The surface that this minibinder covered was made mostly of loops, with a short stretch of helix and a few strand residues alongside, and it mixed exposed hydrophobic side chains with arginines. It belonged to a DUF192 domain-containing protein from Pseudomonadaceae, of which the sequence here may be a single domain.

Target: MKSIAYALAVGALLATSVPVTGATQTIRLGDTEFAMEVVADPDSRRQGLMGRESLPFGSGMLFDFPINTRPAIWMHNMVISLDLVFVAADGRIAHVFPEVPPCADLPCAVYQAAEPLRWVFELPAGSVDKLGLKVGDNLDLSVLPATPPPN

Starting binder, 65 residues: QRRRPRAYFVFQNPDDDKMYQFLIDEDWNVYLLAGNPDGFPAESHEPTEFDESILKDYEPVYVYN

In the starting model, binder Y8 lay against target W74 and L106, binder D17 formed a salt bridge with target R70, and the binder's C-terminal tail ran along target A72, I73 and W74. All structures were predicted and all outcomes came from a computed interface score, with no experiment to confirm them. Each round made substitutions in the parent, meaning the best design up to that point.

Round 1 tried Y64I, and predicted binding was weaker. The parent's tyrosine, in the tail, packed against target R45, R46 and F65, while its backbone hydrogen-bonded to A72 and W74. The variant could not be placed reliably, but isoleucine plausibly lacked the reach and flat face that let a ring lie against arginines and phenylalanine.

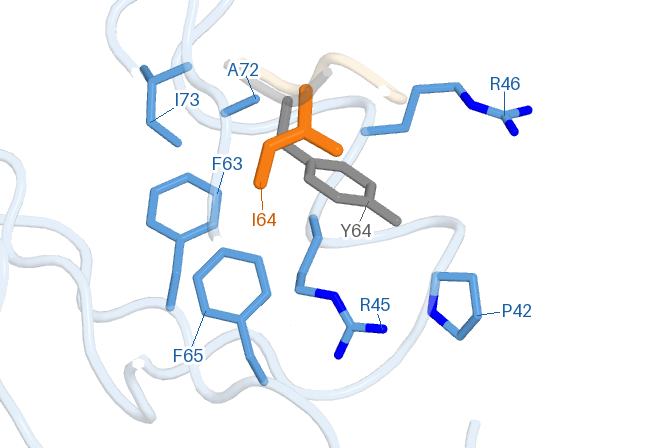
Y64I near target P42, R45, R46, F63, F65, A72 and I73, with the old side chain gray, the new one orange and target residues blue. These views use one predicted model apiece and draw its polar contacts as dashes; some don't hold up in repeat predictions, and the text doesn't count them.

Round 2 made L33A, which left the score about level. Leucine, on the binder's third strand, had touched target L106, whereas alanine kept no consistent contact. That packing apparently contributed little in this design. A tie did not displace the parent.

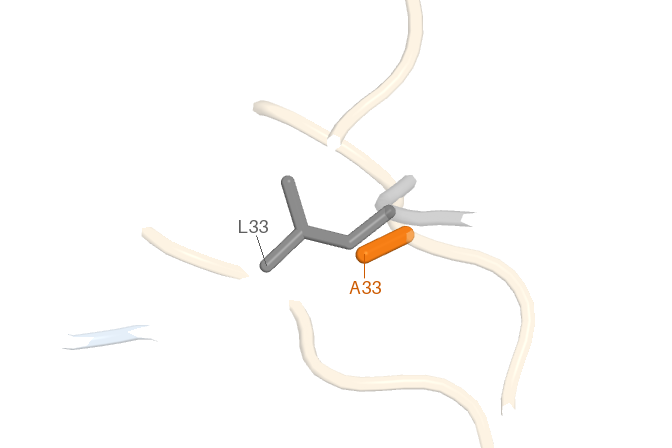
L33A, with the old binder laid onto the new pose and no target residue near enough to draw.

With Q12K in round 3, predicted binding was essentially unchanged. Glutamine on the first strand had hydrogen-bonded to target Q112. Lysine instead put a positive charge near target R70, and binder D17 lost its salt bridge to that arginine. These contacts looked less favorable and did not explain the tie. The parent was kept.

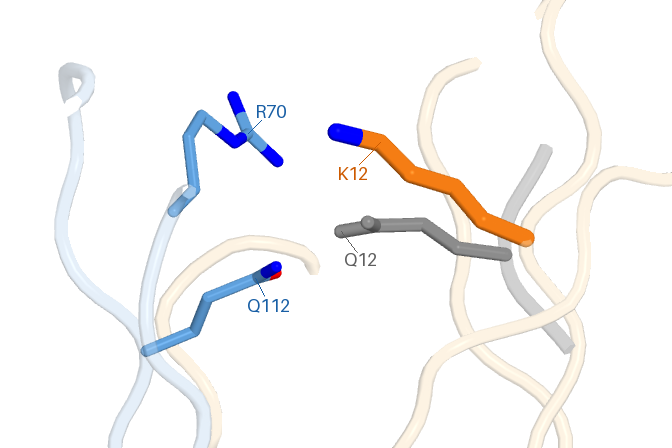
Q12K beside target R70 and Q112.

Round 4 combined Q12N and V61A, a pair that was inferior by the score. Asparagine shortened the side chain that reached target Q112, and alanine trimmed a loop valine that only grazed target A72 and Q112. With the variant's pose uncertain and neither substitution tested alone, the loss could not be assigned.

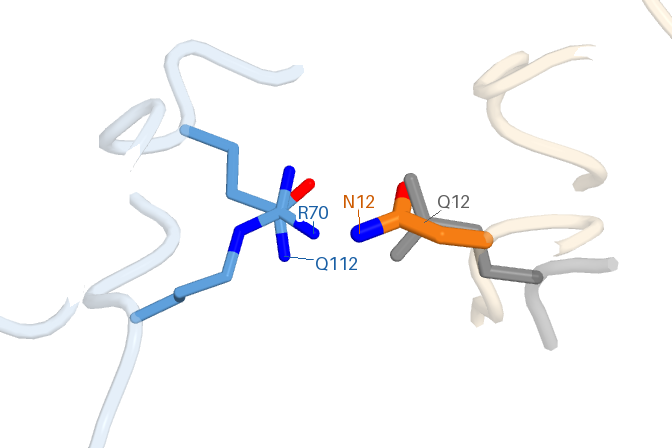
Q12N near target R70 and Q112, with the variant laid onto the earlier design's pose.

Q21I, in round 5, gave weaker predicted binding. From the second strand, glutamine had rested on target P107 and hydrogen-bonded to the backbone of C108. No dependable pose emerged, but an isoleucine side chain cannot make that bond, which suggested that a polar tip was useful amid this hydrophobic patch.

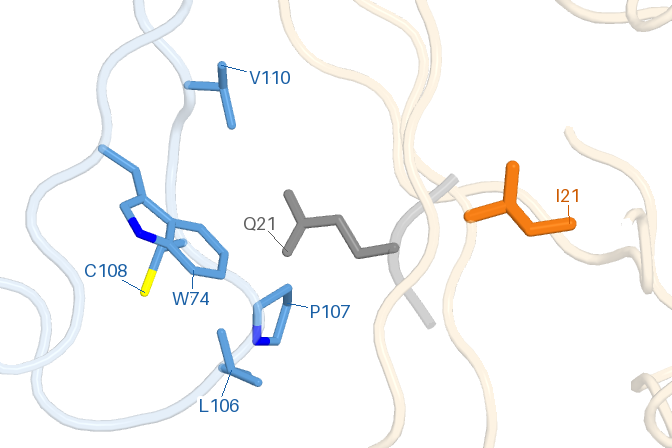
Q21I among target W74, L106, P107, C108 and V110.

Round 6 introduced F40G, and the variant was superior by the score. Neither the phenylalanine nor the glycine made a lasting contact with the target, so direct contacts did not explain the gain. Glycine may have let this binder loop adopt a more suitable shape. The variant became the parent.

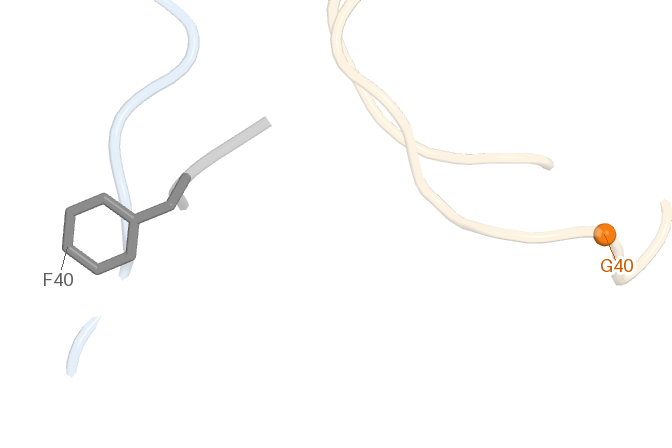
F40G, with the old binder laid onto the new pose and no target residue within drawing range.

Round 7 applied Y64I to this new parent, and predicted binding was much weaker. The tyrosine had still been lying against target R45, R46 and F65, and its replacement again left the pose unresolved. Isoleucine can form the same backbone hydrogen bonds in principle, so the likelier problem was side-chain shape.

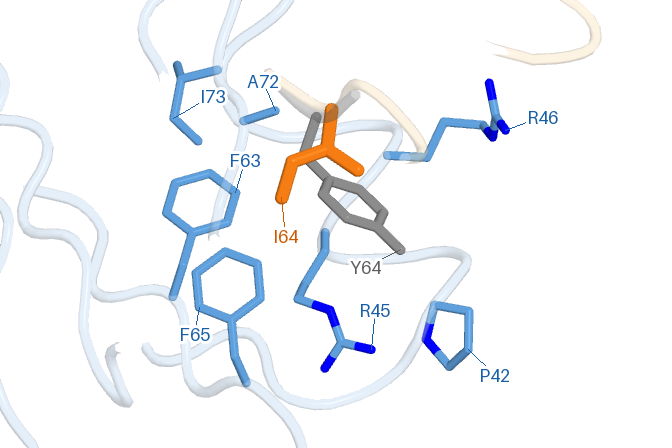
Y64I with target P42, R45, R46, F63, F65, A72 and I73.

In round 8, L33E proved inferior by the score. The parent's leucine now touched both L106 and P107 of the target. Although the variant had no trustworthy pose, a carboxylate there would probably shed water without finding a partner. That could explain why glutamate was costly where alanine had been tolerated in the earlier parent.

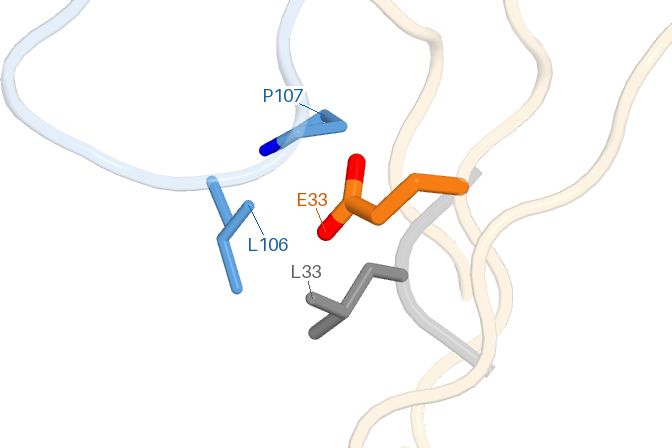
L33E near target L106 and P107, with the variant overlaid on the earlier design's pose.

S44K and Y64F came together in round 9, and predicted binding was far weaker. The loop serine had no regular contact with the target. Phenylalanine preserved the ring that had lain against target R45, R46 and F65, but removed its hydroxyl. The complex was too uncertain to show whether the missing hydroxyl, the added charge or both were responsible.

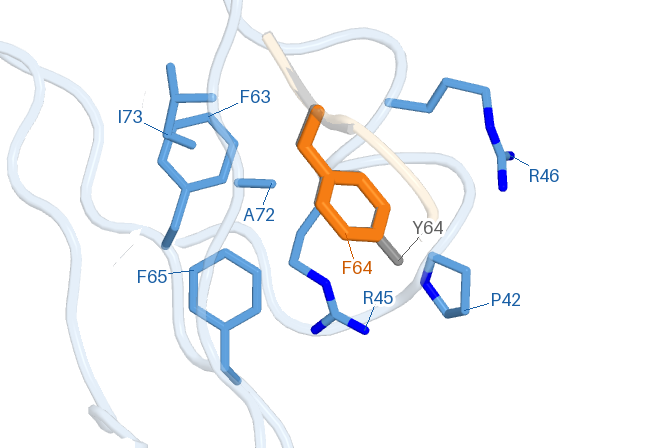
Y64F beside target P42, R45, R46, F63, F65, A72 and I73.

Round 10 tested M19F, which came out inferior by the score. Methionine on the second strand had packed against target V110 and Q112. Its flexible chain may have followed that surface better than a wide, rigid ring could, though no reliable model of the variant was available to check this.

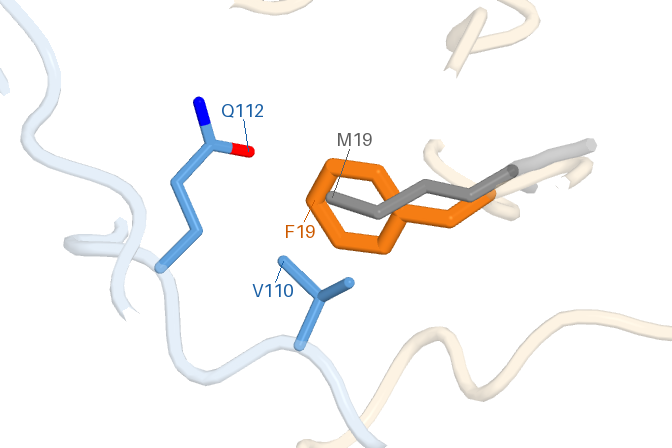
M19F next to target V110 and Q112.

For L33R in round 11, predicted binding was much weaker. A long, charged side chain replaced the leucine facing target L106 and P107, and the binder's placement became uncertain. Since both charges had now fared poorly, this nonpolar spot seemed unsuited to charge of either sign.

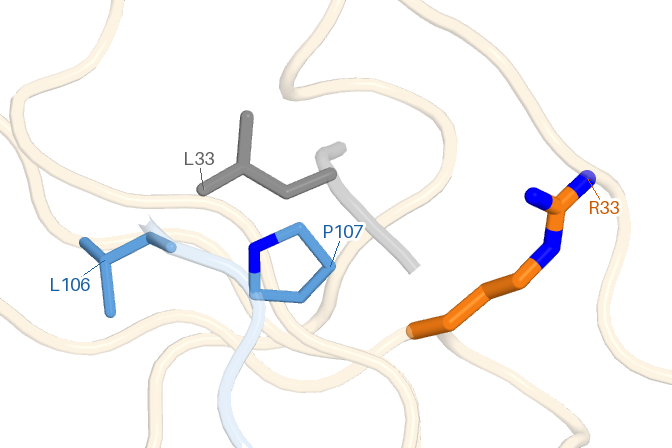
L33R near target L106 and P107, with the variant superimposed on the earlier design's pose.

Round 12 paired S44Q with Y62F, and the result was inferior by the score. Both sat in binder loops, where the serine made no persistent target contact and the tyrosine only brushed target A72. The variant gave no clear pose, and such sparse contacts explained neither the loss nor which substitution caused it.

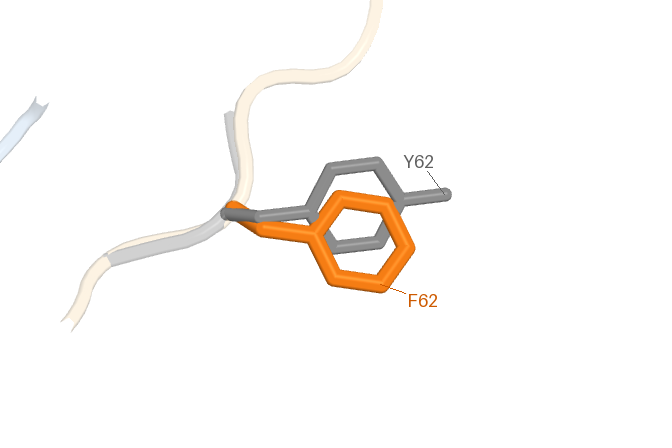
Y62F, with no target residue close enough to be shown.

M19T and Q21L, in round 13, made predicted binding far weaker. Threonine offered less reach than the methionine that had covered target V110 and Q112, and leucine lacked the amide that had bonded to the backbone of target C108. Both readings fitted the earlier rounds at these positions, but the pose was unreliable and their shares could not be separated.

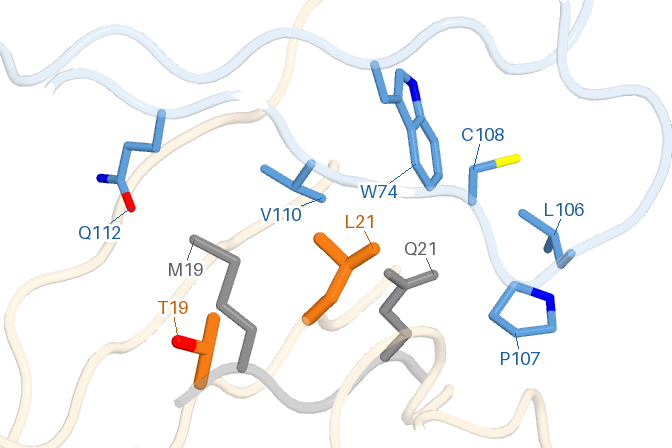
Q21L and M19T with target W74, L106, P107, C108, V110 and Q112.

Round 14 tried L33M, and it was inferior by the score. Methionine kept the side chain facing target L106 and P107 nonpolar, yet the variant could not be positioned with confidence. Hydrophobicity alone was apparently insufficient here, and shape or flexibility may also have mattered.

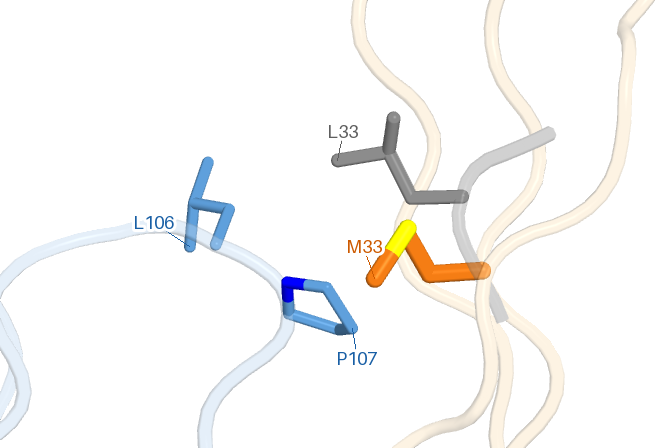
L33M near target L106 and P107, with the variant placed on the earlier design's pose.

Round 15 brought L33F and N65G, and predicted binding was much stronger. Where leucine had touched target L106 and P107, phenylalanine settled on P107, a plausible match because aromatic rings stack well on proline. At the binder's C-terminus, asparagine had packed on target M50 and hydrogen-bonded to the backbones of R45 and H76. Glycine kept the R45 bond, gave up the other two contacts and added a backbone bond to target L49, perhaps because it could fit closer without a side chain.

Elsewhere, binder P5 and L23 came to rest on target L106, binder P37 gained a backbone hydrogen bond with target Q112, and binder A34 lost touch with target P107. Neither substitution was tested alone, so the credit belonged to the pair, and both passed into the new parent.

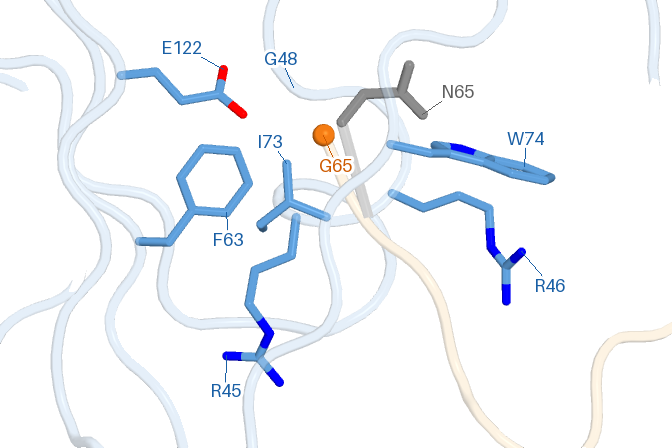
N65G among target R45, R46, G48, F63, I73, W74 and E122.

Round 16 returned to Y64I, which was far inferior by the score. In this parent the tyrosine touched target P42 as well as R45, R46 and F65, and isoleucine once more yielded no credible pose. The same direction of effect in three backgrounds suggested that this site depended on the tyrosine's broad packing.

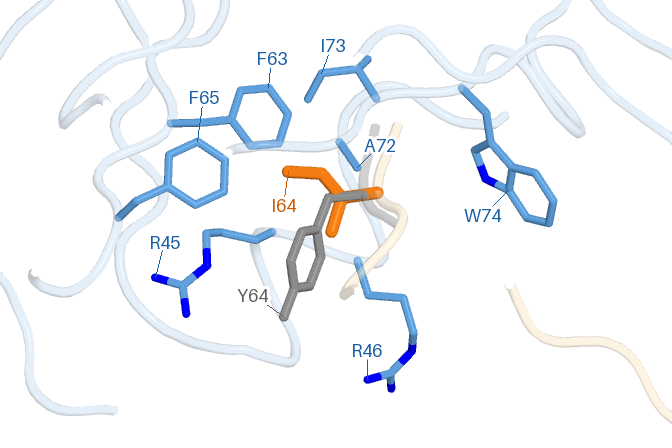
Y64I beside target R45, R46, F63, F65, A72, I73 and W74.

With R3N and Q12E in round 17, predicted binding was much weaker. The arginine, in the binder's N-terminal loop, had only skimmed target D105, while the glutamine had hydrogen-bonded to target Q112. Both substitutions made the binder more negative, and R3N may have removed a loose attraction to the aspartate. The uncertain pose left the cause open.

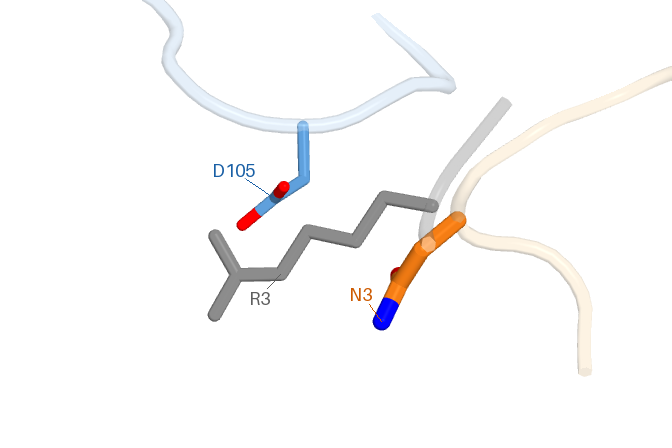
R3N near target D105, with the variant laid onto the earlier design's pose.

Round 18 made A42I, and the variant was far superior by the score. Alanine in this binder loop had reached only target P107, whereas isoleucine spread across P107, C108 and A109. Binder V63 also gained contact with target V110. The larger nonpolar side chain probably filled space that alanine had left open, and the substitution was kept.

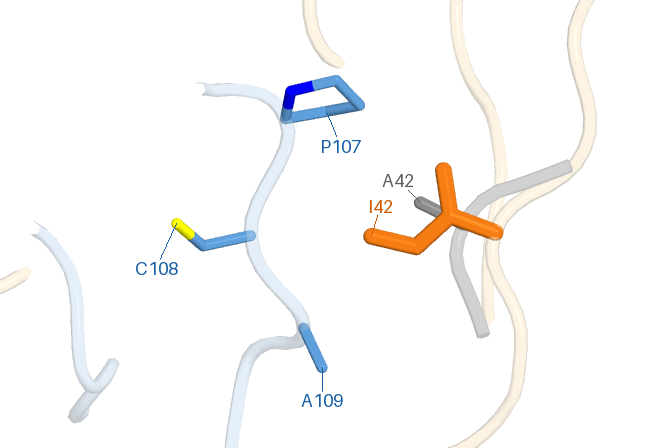
A42I against target P107, C108 and A109.

That variant was the best design overall. It carried L33F, F40G, A42I and N65G, its interface was modelled with confidence, and its predicted binding was much stronger than that of the starting binder.

Final binder: QRRRPRAYFVFQNPDDDKMYQFLIDEDWNVYLFAGNPDGGPIESHEPTEFDESILKDYEPVYVYG

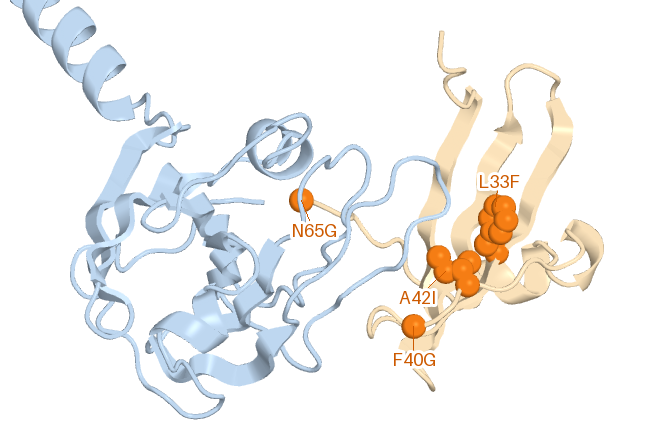
The whole final complex, with the target pale blue, the binder pale orange and the side chains that differ from the start as orange spheres.

Taken together, the predictions favored nonpolar cover for the target loop from L106 to V110. Binder P5, Y8 and L23 covered L106, F33 met P107, I42 spanned P107 to A109, and a flexible M19 lay on V110 and Q112. Polar contacts completed this region, with binder Q21 bonding to the backbone of target C108 and the backbone of binder P37, D38 and G39 pairing with target Q112 and V110. Glycine was preferred to phenylalanine at neighboring binder position 40. Binder Q12 bonded to target Q112 and binder D17 paired with target R70, although one variant gave up both contacts at no clear cost.

In the tail, the predictions favored tyrosine at binder position 64, set against target P42, R45, R46 and F65 and held by backbone bonds to A72 and W74. It was flanked by V63, packed on target A72 to W74, and by a terminal glycine bonded to target R45 and L49, which was favored in combination with F33. On the binder, the predictions argued against isoleucine at 64 or 21, phenylalanine at 19, and methionine or either charge at 33.